# Shaping a minibinder for 8-oxo-dGTP diphosphatase

The starting design is a 67-residue minibinder that rests three strands against its target, an 8-oxo-dGTP diphosphatase from Actinomycetes. Every structure and every change in binding described here comes from computation, not from measurement.

Target sequence: MISANHLRGLEQEAAADGIDRLVVGAVIRNQGNVLLLERPVDDFMGGIWELPSGKVEPGEKLDAALAREVAEETGLTIETITSYLGHFDYLGGSGSLRRQLNFAITVGSTEPVILTEHVSYQWASLDGKLPVTDSVREVLRSVS

Starting binder: RDYYALQAKFPGVELGSAEEIEVGGETKVAFEFRRKDKPEESAIFLIPKDAPDFEELFARALETFLQ

Here is the predicted structure of the unmutated complex.
Amino acid sequence: MISANHLRGLEQEAAADGIDRLVVGAVIRNQGNVLLLERPVDDFMGGIWELPSGKVEPGEKLDAALAREVAEETGLTIETITSYLGHFDYLGGSGSLRRQLNFAITVGSTEPVILTEHVSYQWASLDGKLPVTDSVREVLRSVS
Amino acid sequence: RDYYALQAKFPGVELGSAEEIEVGGETKVAFEFRRKDKPEESAIFLIPKDAPDFEELFARALETFLQ
Repeated sequence: MISANHLRGLEQEAAADGIDRLVVGAVIRNQGNVLLLERPVDDFMGGIWELPSGKVEPGEKLDAALAREVAEETGLTIETITSYLGHFDYLGGSGSLRRQLNFAITVGSTEPVILTEHVSYQWASLDGKLPVTDSVREVLRSVS
Repeated sequence: RDYYALQAKFPGVELGSAEEIEVGGETKVAFEFRRKDKPEESAIFLIPKDAPDFEELFARALETFLQ
């Protein structure tokens, strides 16, 4: 369950915690599977699979950022933000502290998936063996 | 558009907020709907502001939410 007040609270909490950059991540389900995207093999951590995700731009609201990133990375159109799934923090390239806020969402259609930056995608089983980070594994476990 | 008038056709729901957002050059309305009988149950629906079938999309979102 999610409300506009909850989204505002997440932004305020991140500021209070000294987070330098917000990132949004999307858990998109299709018949019990979850959409995972494969990082380019020539990229840092190539071959790792991850949630559709991206940075919140200056002045951009969380729901707008989520809708934009899902559309840009997958070609899918968000319809509903159904719940907040928690966050994980990590250090970015220049040592900036980043917080990825993860959300369960629904889309109007699960096809076609059109990639821009990732090399492949999969509607993966939640208990599957795709290599993900420990943080992403924990998110996937939380929706099992 | 009068979102209150549209929502009034669905008496089991309360409209918590309706906020316009920009996504890729398109204006969408982020609606917070809450159930009156379970006000802790809420969700945010994103509906294109200028859709020619906006009222149909709005009604479907509320029908889905109330199921």

On the binder's first strand, E19 forms a salt bridge with target K61, while I21 and V23 lie against a target helix. On the second, E32 meets target S3 and A4. The third makes backbone hydrogen bonds from S42, I44 and L46 to target I2, I81 and E79, respectively.

Each candidate edits the binder and is compared with the best design so far, initially this one.

## 1. S42F

Q: Binder S42, on the third strand, hydrogen-bonds to the backbone of target I2 through both its backbone and its side chain. What does S42F do?

A: It is predicted to weaken binding and is not kept. No reliable bound structure emerges. Phenylalanine lacks serine's hydroxyl and may also crowd the closely paired backbones.

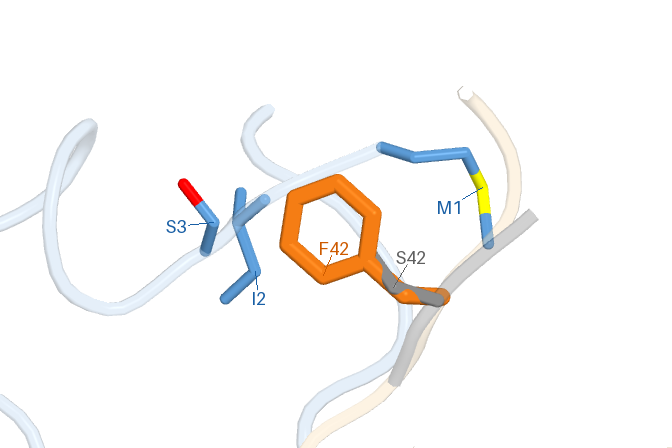
S42F is shown near target M1, I2 and S3, with the old side chain gray, the new one orange and target residues blue. Throughout, dashed lines are the polar contacts of just the one model drawn; the discussion ignores those that don't recur across predictions.

## 2. E41F+L46K

Q: The binder's loop residue E41 grazes target M1, while L46 rests on target I78 and pairs with the E79 backbone. How does E41F+L46K fare?

A: Computed binding goes down sharply, and both edits are dropped. The binder cannot be placed with confidence. A charge beside nonpolar I78 could be costly, but this candidate cannot separate the two edits.

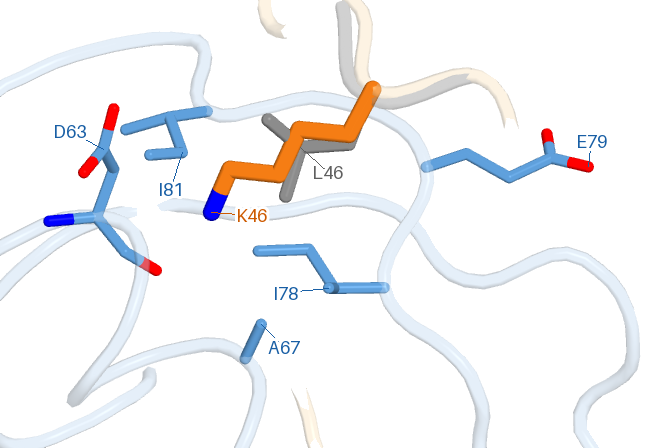
L46K is laid onto the earlier design's pose, near target D63, A67, I78, E79 and I81.

## 3. I21H

Q: On the first strand, binder I21 lies against target D63 and A64. What follows from I21H?

A: The edit is predicted to weaken binding greatly, so I21 stays. The variant's position is uncertain, but a flat, polar ring probably fits this helix surface less well than branched, nonpolar isoleucine.

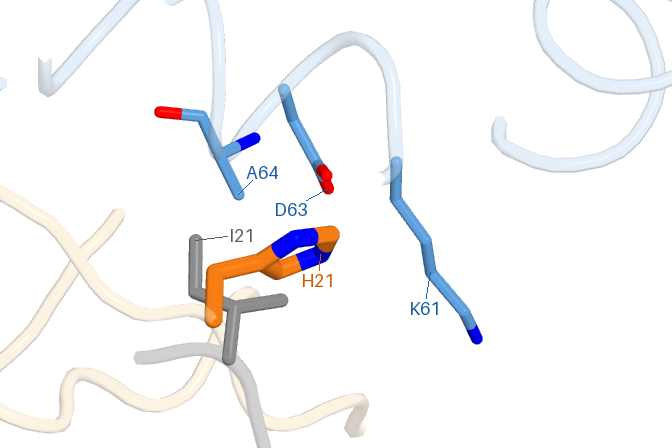
I21H is overlaid on the earlier pose beside target K61, D63 and A64.

## 4. V23S+I44V

Q: Binder V23 touches A67 and R68 on the target helix, and I44 sits against target I2, S3 and L7. What happens with V23S+I44V?

A: There is a large fall in computed binding, and neither edit is kept. No dependable pose results. Both edits remove nonpolar surface, so lost packing at either position could be responsible.

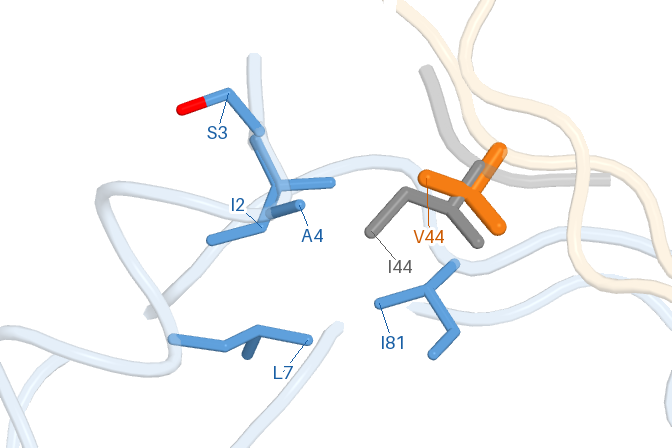
I44V is laid onto the earlier pose among target I2, S3, A4, L7 and I81.

## 5. L46K

Q: What does L46K do alone, replacing the binder's third-strand leucine that rests on target I78?

A: Computed binding goes down, and leucine stays. The new contacts are uncertain, though lysine's charge probably suits this nonpolar spot poorly. The loss is smaller than in candidate 2, suggesting that E41F adds a cost there.

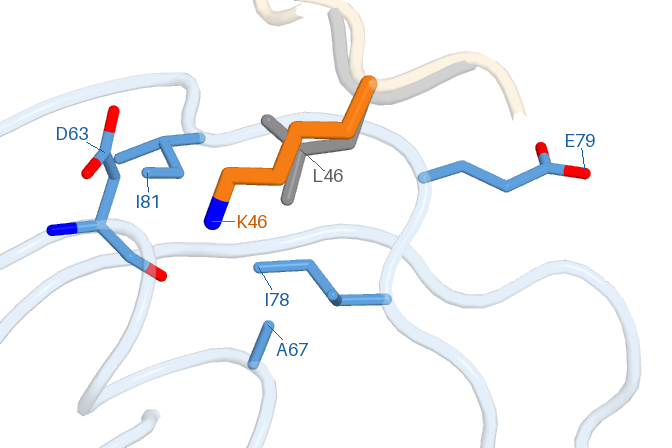
L46K is superimposed on the earlier pose near target A67, I78, E79 and I81.

## 6. A30S+E32D

Q: On the binder's second strand, A30 only brushes target D63, while E32 contacts target S3 and hydrogen-bonds to the A4 backbone. What comes of A30S+E32D?

A: The pair is predicted to strengthen binding greatly, giving the best design so far. S30 gains a hydrogen bond to D63, and D32 keeps the glutamate's contacts, although binder E19 stops packing against target K61. The added hydroxyl may help, as may a shorter acid with less motion to lose on binding. Neither edit can be credited alone.

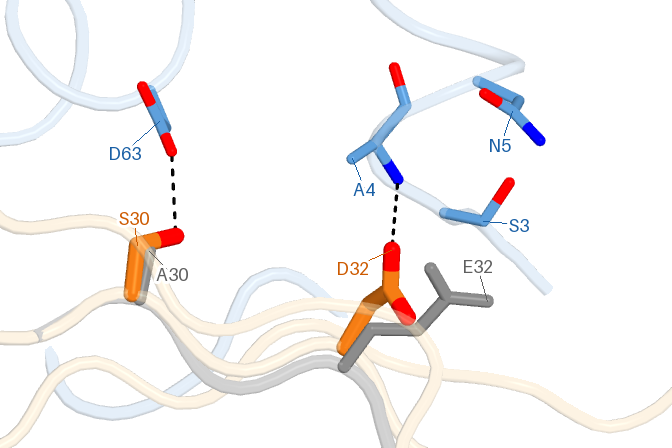
A30S+E32D is shown with target S3, A4, N5 and D63.

## 7. G24L

Q: Binder G24, in the loop after the first strand, has no lasting contact with the target. What is the effect of G24L?

A: Computed binding goes up, and the edit is carried forward. L24 lies against target R68 and E72. Although charged at their tips, those residues have hydrocarbon stems, which probably give leucine a surface to cover.

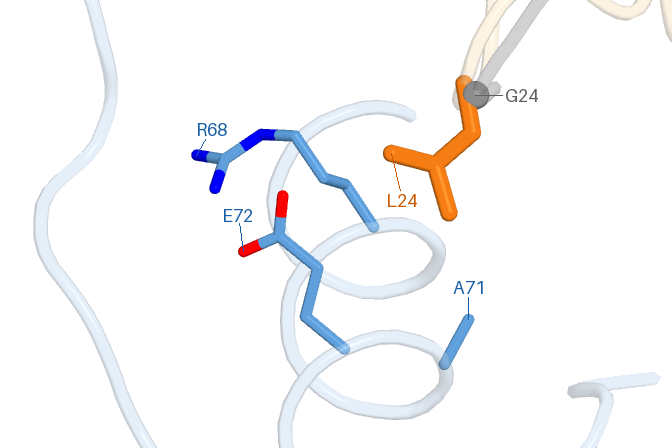
G24L appears beside target R68, A71 and E72.

## 8. E19D+I44E

Q: Binder E19 now forms salt bridges with target R8 and K61, and I44 nestles among target I2, S3, L7 and I81. How does E19D+I44E compare?

A: It is predicted to weaken binding severely and is set aside. With no trustworthy pose, the reasons are tentative: E44 would put a charge among nonpolar side chains, and the shorter D19 might reach its partners less easily.

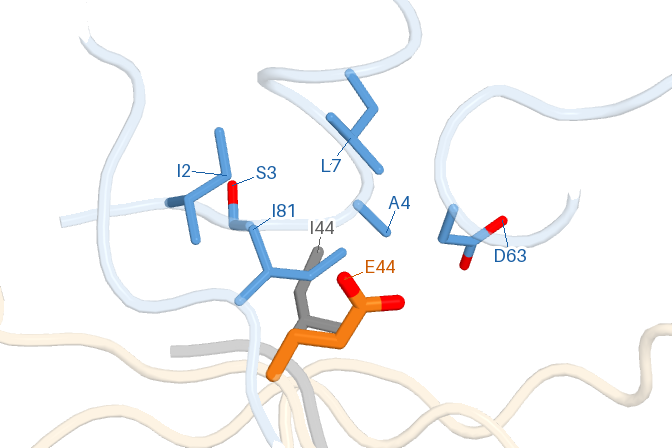
I44E is laid onto the earlier pose near target I2, S3, L7, D63 and I81.

## 9. D32Y+L46F

Q: Binder D32 touches target S3 and hydrogen-bonds to the A4 backbone, while L46 meets target I78. What does D32Y+L46F do?

A: Computed binding goes down steeply, so neither edit stays. Y32 contacts target I2 and S3 but loses the hydrogen bond. F46 keeps its backbone pairing and spreads over target D63, A67, I78 and I81.

Elsewhere, binder E19 loses its salt bridge to target R8 and sits near the like-charged D63. Binder I21 loses contact with D63, and binder S42 loses its backbone pairing with I2. One or both rings may push the binder out of position.

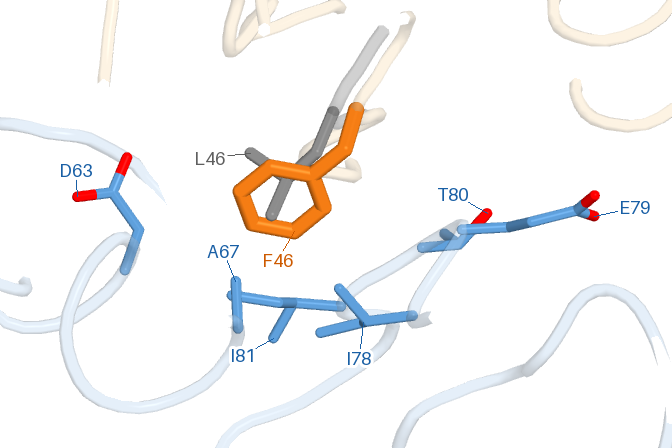
L46F is shown among target D63, A67, I78, E79, T80 and I81.

## 10. E19Y+I44T

Q: E19Y+I44T replaces the binder acid that pairs with target R8 and K61, and the isoleucine against target I2, S3, L7 and I81. What is the result?

A: The candidate is predicted to weaken binding and is discarded. Y19 trades the salt bridges for packing against target K61 and D63 and a hydrogen bond to D63. T44 holds on to I81 and hydrogen-bonds to the I2 backbone, but no longer packs against I2, S3 or L7. The new polar contacts apparently do not repay these losses.

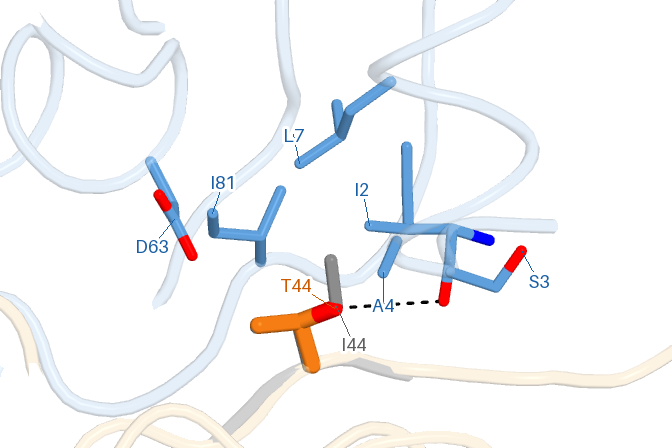
I44T appears with target I2, S3, A4, L7, D63 and I81.

## 11. L24Y

Q: The binder's loop residue L24 covers target R68 and E72. What changes with L24Y?

A: Computed binding goes down, and L24 remains. Tyrosine touches target A71 and E72 and hydrogen-bonds to E72, but gives up R68. Leucine's fit against R68 may be worth more than the added bond.

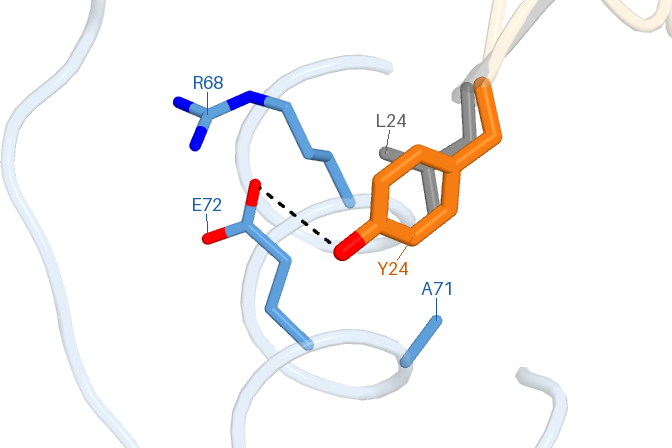
L24Y is shown next to target R68, A71 and E72.

## 12. L62V

Q: L62, in the binder's second helix, makes no steady contact with the target. How does L62V fare?

A: It is predicted to strengthen binding and joins the best design so far. V62 has no steady target contact either, though binder D32 now also packs against target A4. An indirect shift in the fold is possible, but the contacts do not establish a cause.

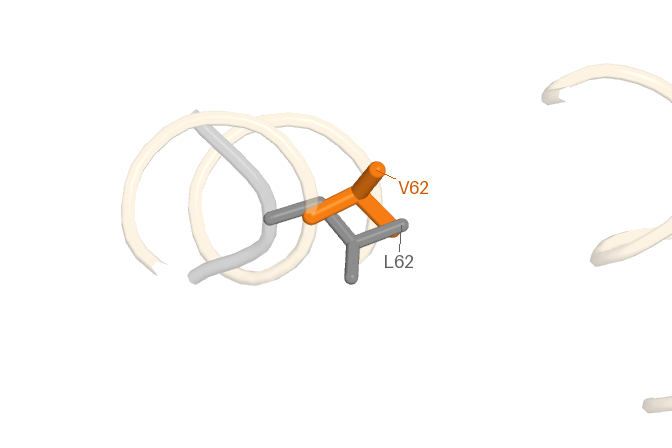
L62V is shown with no target residue close enough to be drawn.

## 13. L24E+D32E

Q: Binder L24 lies on target R68 and E72, while D32 touches target S3 and A4 and bonds to the A4 backbone. What about L24E+D32E?

A: Computed binding goes down, and the pair is dropped. E24 loses the leucine's packing and brings a negative charge close to E72. E32 keeps S3 and the hydrogen bond but not the packing against A4, and binder I44 loses S3. Repulsion and looser packing may both contribute.

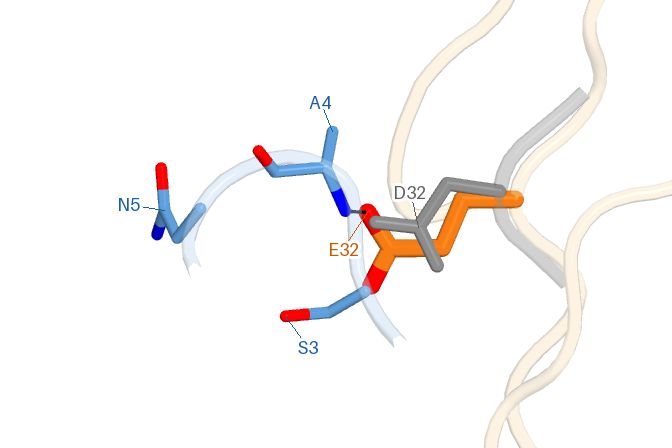
D32E appears beside target S3, A4 and N5.

## 14. E40L+L46Y

Q: In a binder loop, E40 scarcely reaches target M1, while third-strand L46 rests on target I78. What follows from E40L+L46Y?

A: These edits are predicted to weaken binding, and neither is kept. L40 still only grazes M1. Y46 retains the backbone pairing, contacts target D63, A67, I78, E79 and I81, and hydrogen-bonds to the D63 backbone. These contacts do not explain the loss, though an aromatic ring here also accompanies the decline in candidate 9.

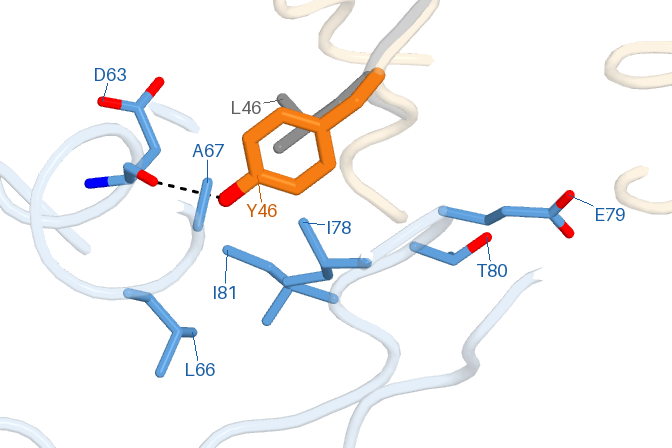
L46Y is shown among target D63, L66, A67, I78, E79 and I81.

## 15. E19D+L46K

Q: Binder E19 now has a salt bridge with target K61 alone, and L46 still contacts target I78. What does E19D+L46K do?

A: Computed binding goes far down, leaving the best design so far unchanged. No convincing bound arrangement appears. Lysine is a plausible cause given candidate 5, while the effect of shortening E19 is unresolved.

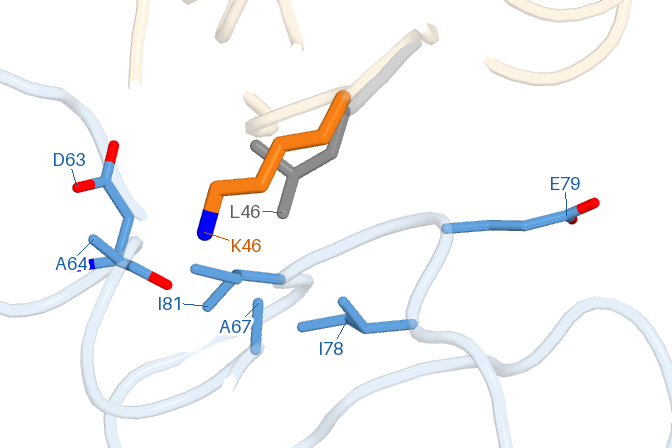
L46K is overlaid on the earlier pose near target D63, A64, A67, I78 and I81.

## 16. L46K

Q: Binder L46 packs against target I78 and pairs with the E79 backbone. What does L46K alone do in the present design?

A: It is predicted to weaken binding greatly, so leucine stays. The binder's placement is again uncertain. A large loss thus needs no help from E19D, consistent with a penalty for burying a charge beside I78.

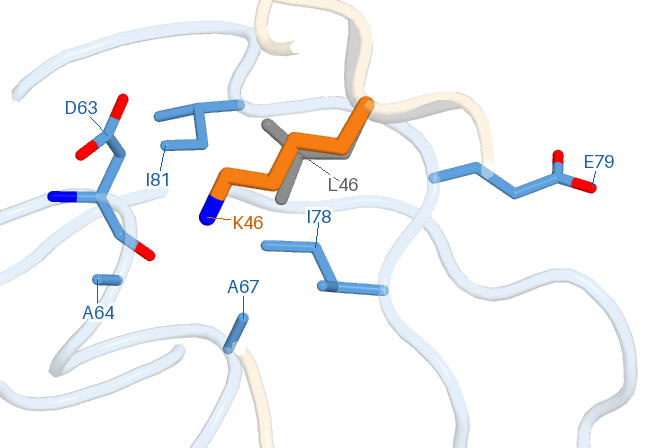
L46K is laid onto the earlier pose beside target A67, I78, E79 and I81.

## 17. E41K

Q: The binder's loop residue E41 now rests against target M1. What happens when E41K reverses its charge?

A: Computed binding is essentially unchanged, and E41 is retained. K41 touches M1 too, suggesting that this contact relies on the side chain's stem more than its charge.

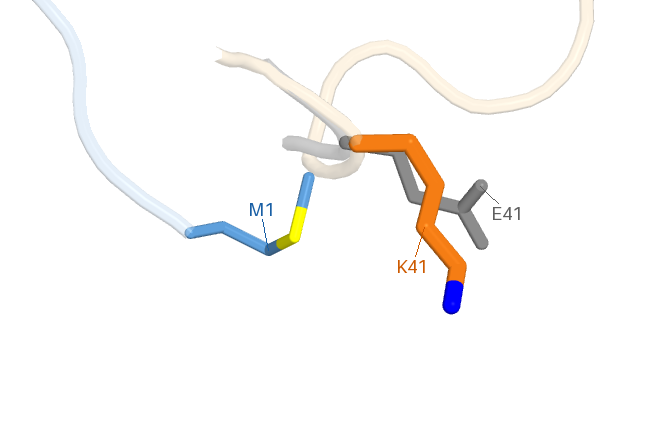
E41K is shown beside target M1.

## The best design and what the target wants

The best design overall is candidate 12, which carries G24L+A30S+E32D+L62V. Its modelled interface is confident, and its predicted binding is far stronger than that of the start.

Final binder: RDYYALQAKFPGVELGSAEEIEVLGETKVSFDFRRKDKPEESAIFLIPKDAPDFEELFARAVETFLQ

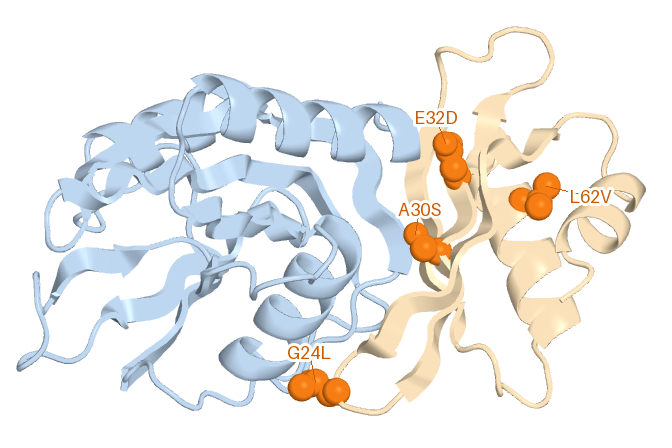
The final complex is shown with the target pale blue, the binder pale orange and the side chains that differ from the start as orange spheres.

The predictions favor a third binder strand whose backbone bonds to target I2 through S42 and A43, to I81 through I44, and to E79 through L46. Along it they favor a small serine at 42 and aliphatic side chains at 44 and 46, with F45 lying on target T80. Nonpolar binder residues I21, V23 and L24 cover the target helix from D63 to E72.

Around this packing, the favored polar contacts join binder E19 to target K61, binder S30 to target D63, and binder D32 to the target's A4 backbone, though S30 and D32 are introduced only as a pair. Valine is preferred to leucine at binder position 62 for unclear reasons, and position 41 accepts either charge.

The predictions argue against lysine at binder position 46, histidine at 21, phenylalanine at 42 and tyrosine at 24. Paired edits also caution, less conclusively, against smaller or polar residues at 23 and 44, an acid at 24, replacing E19, and rings at 32 or 46. Extra contacts often fail to raise computed binding here, particularly when they displace existing ones.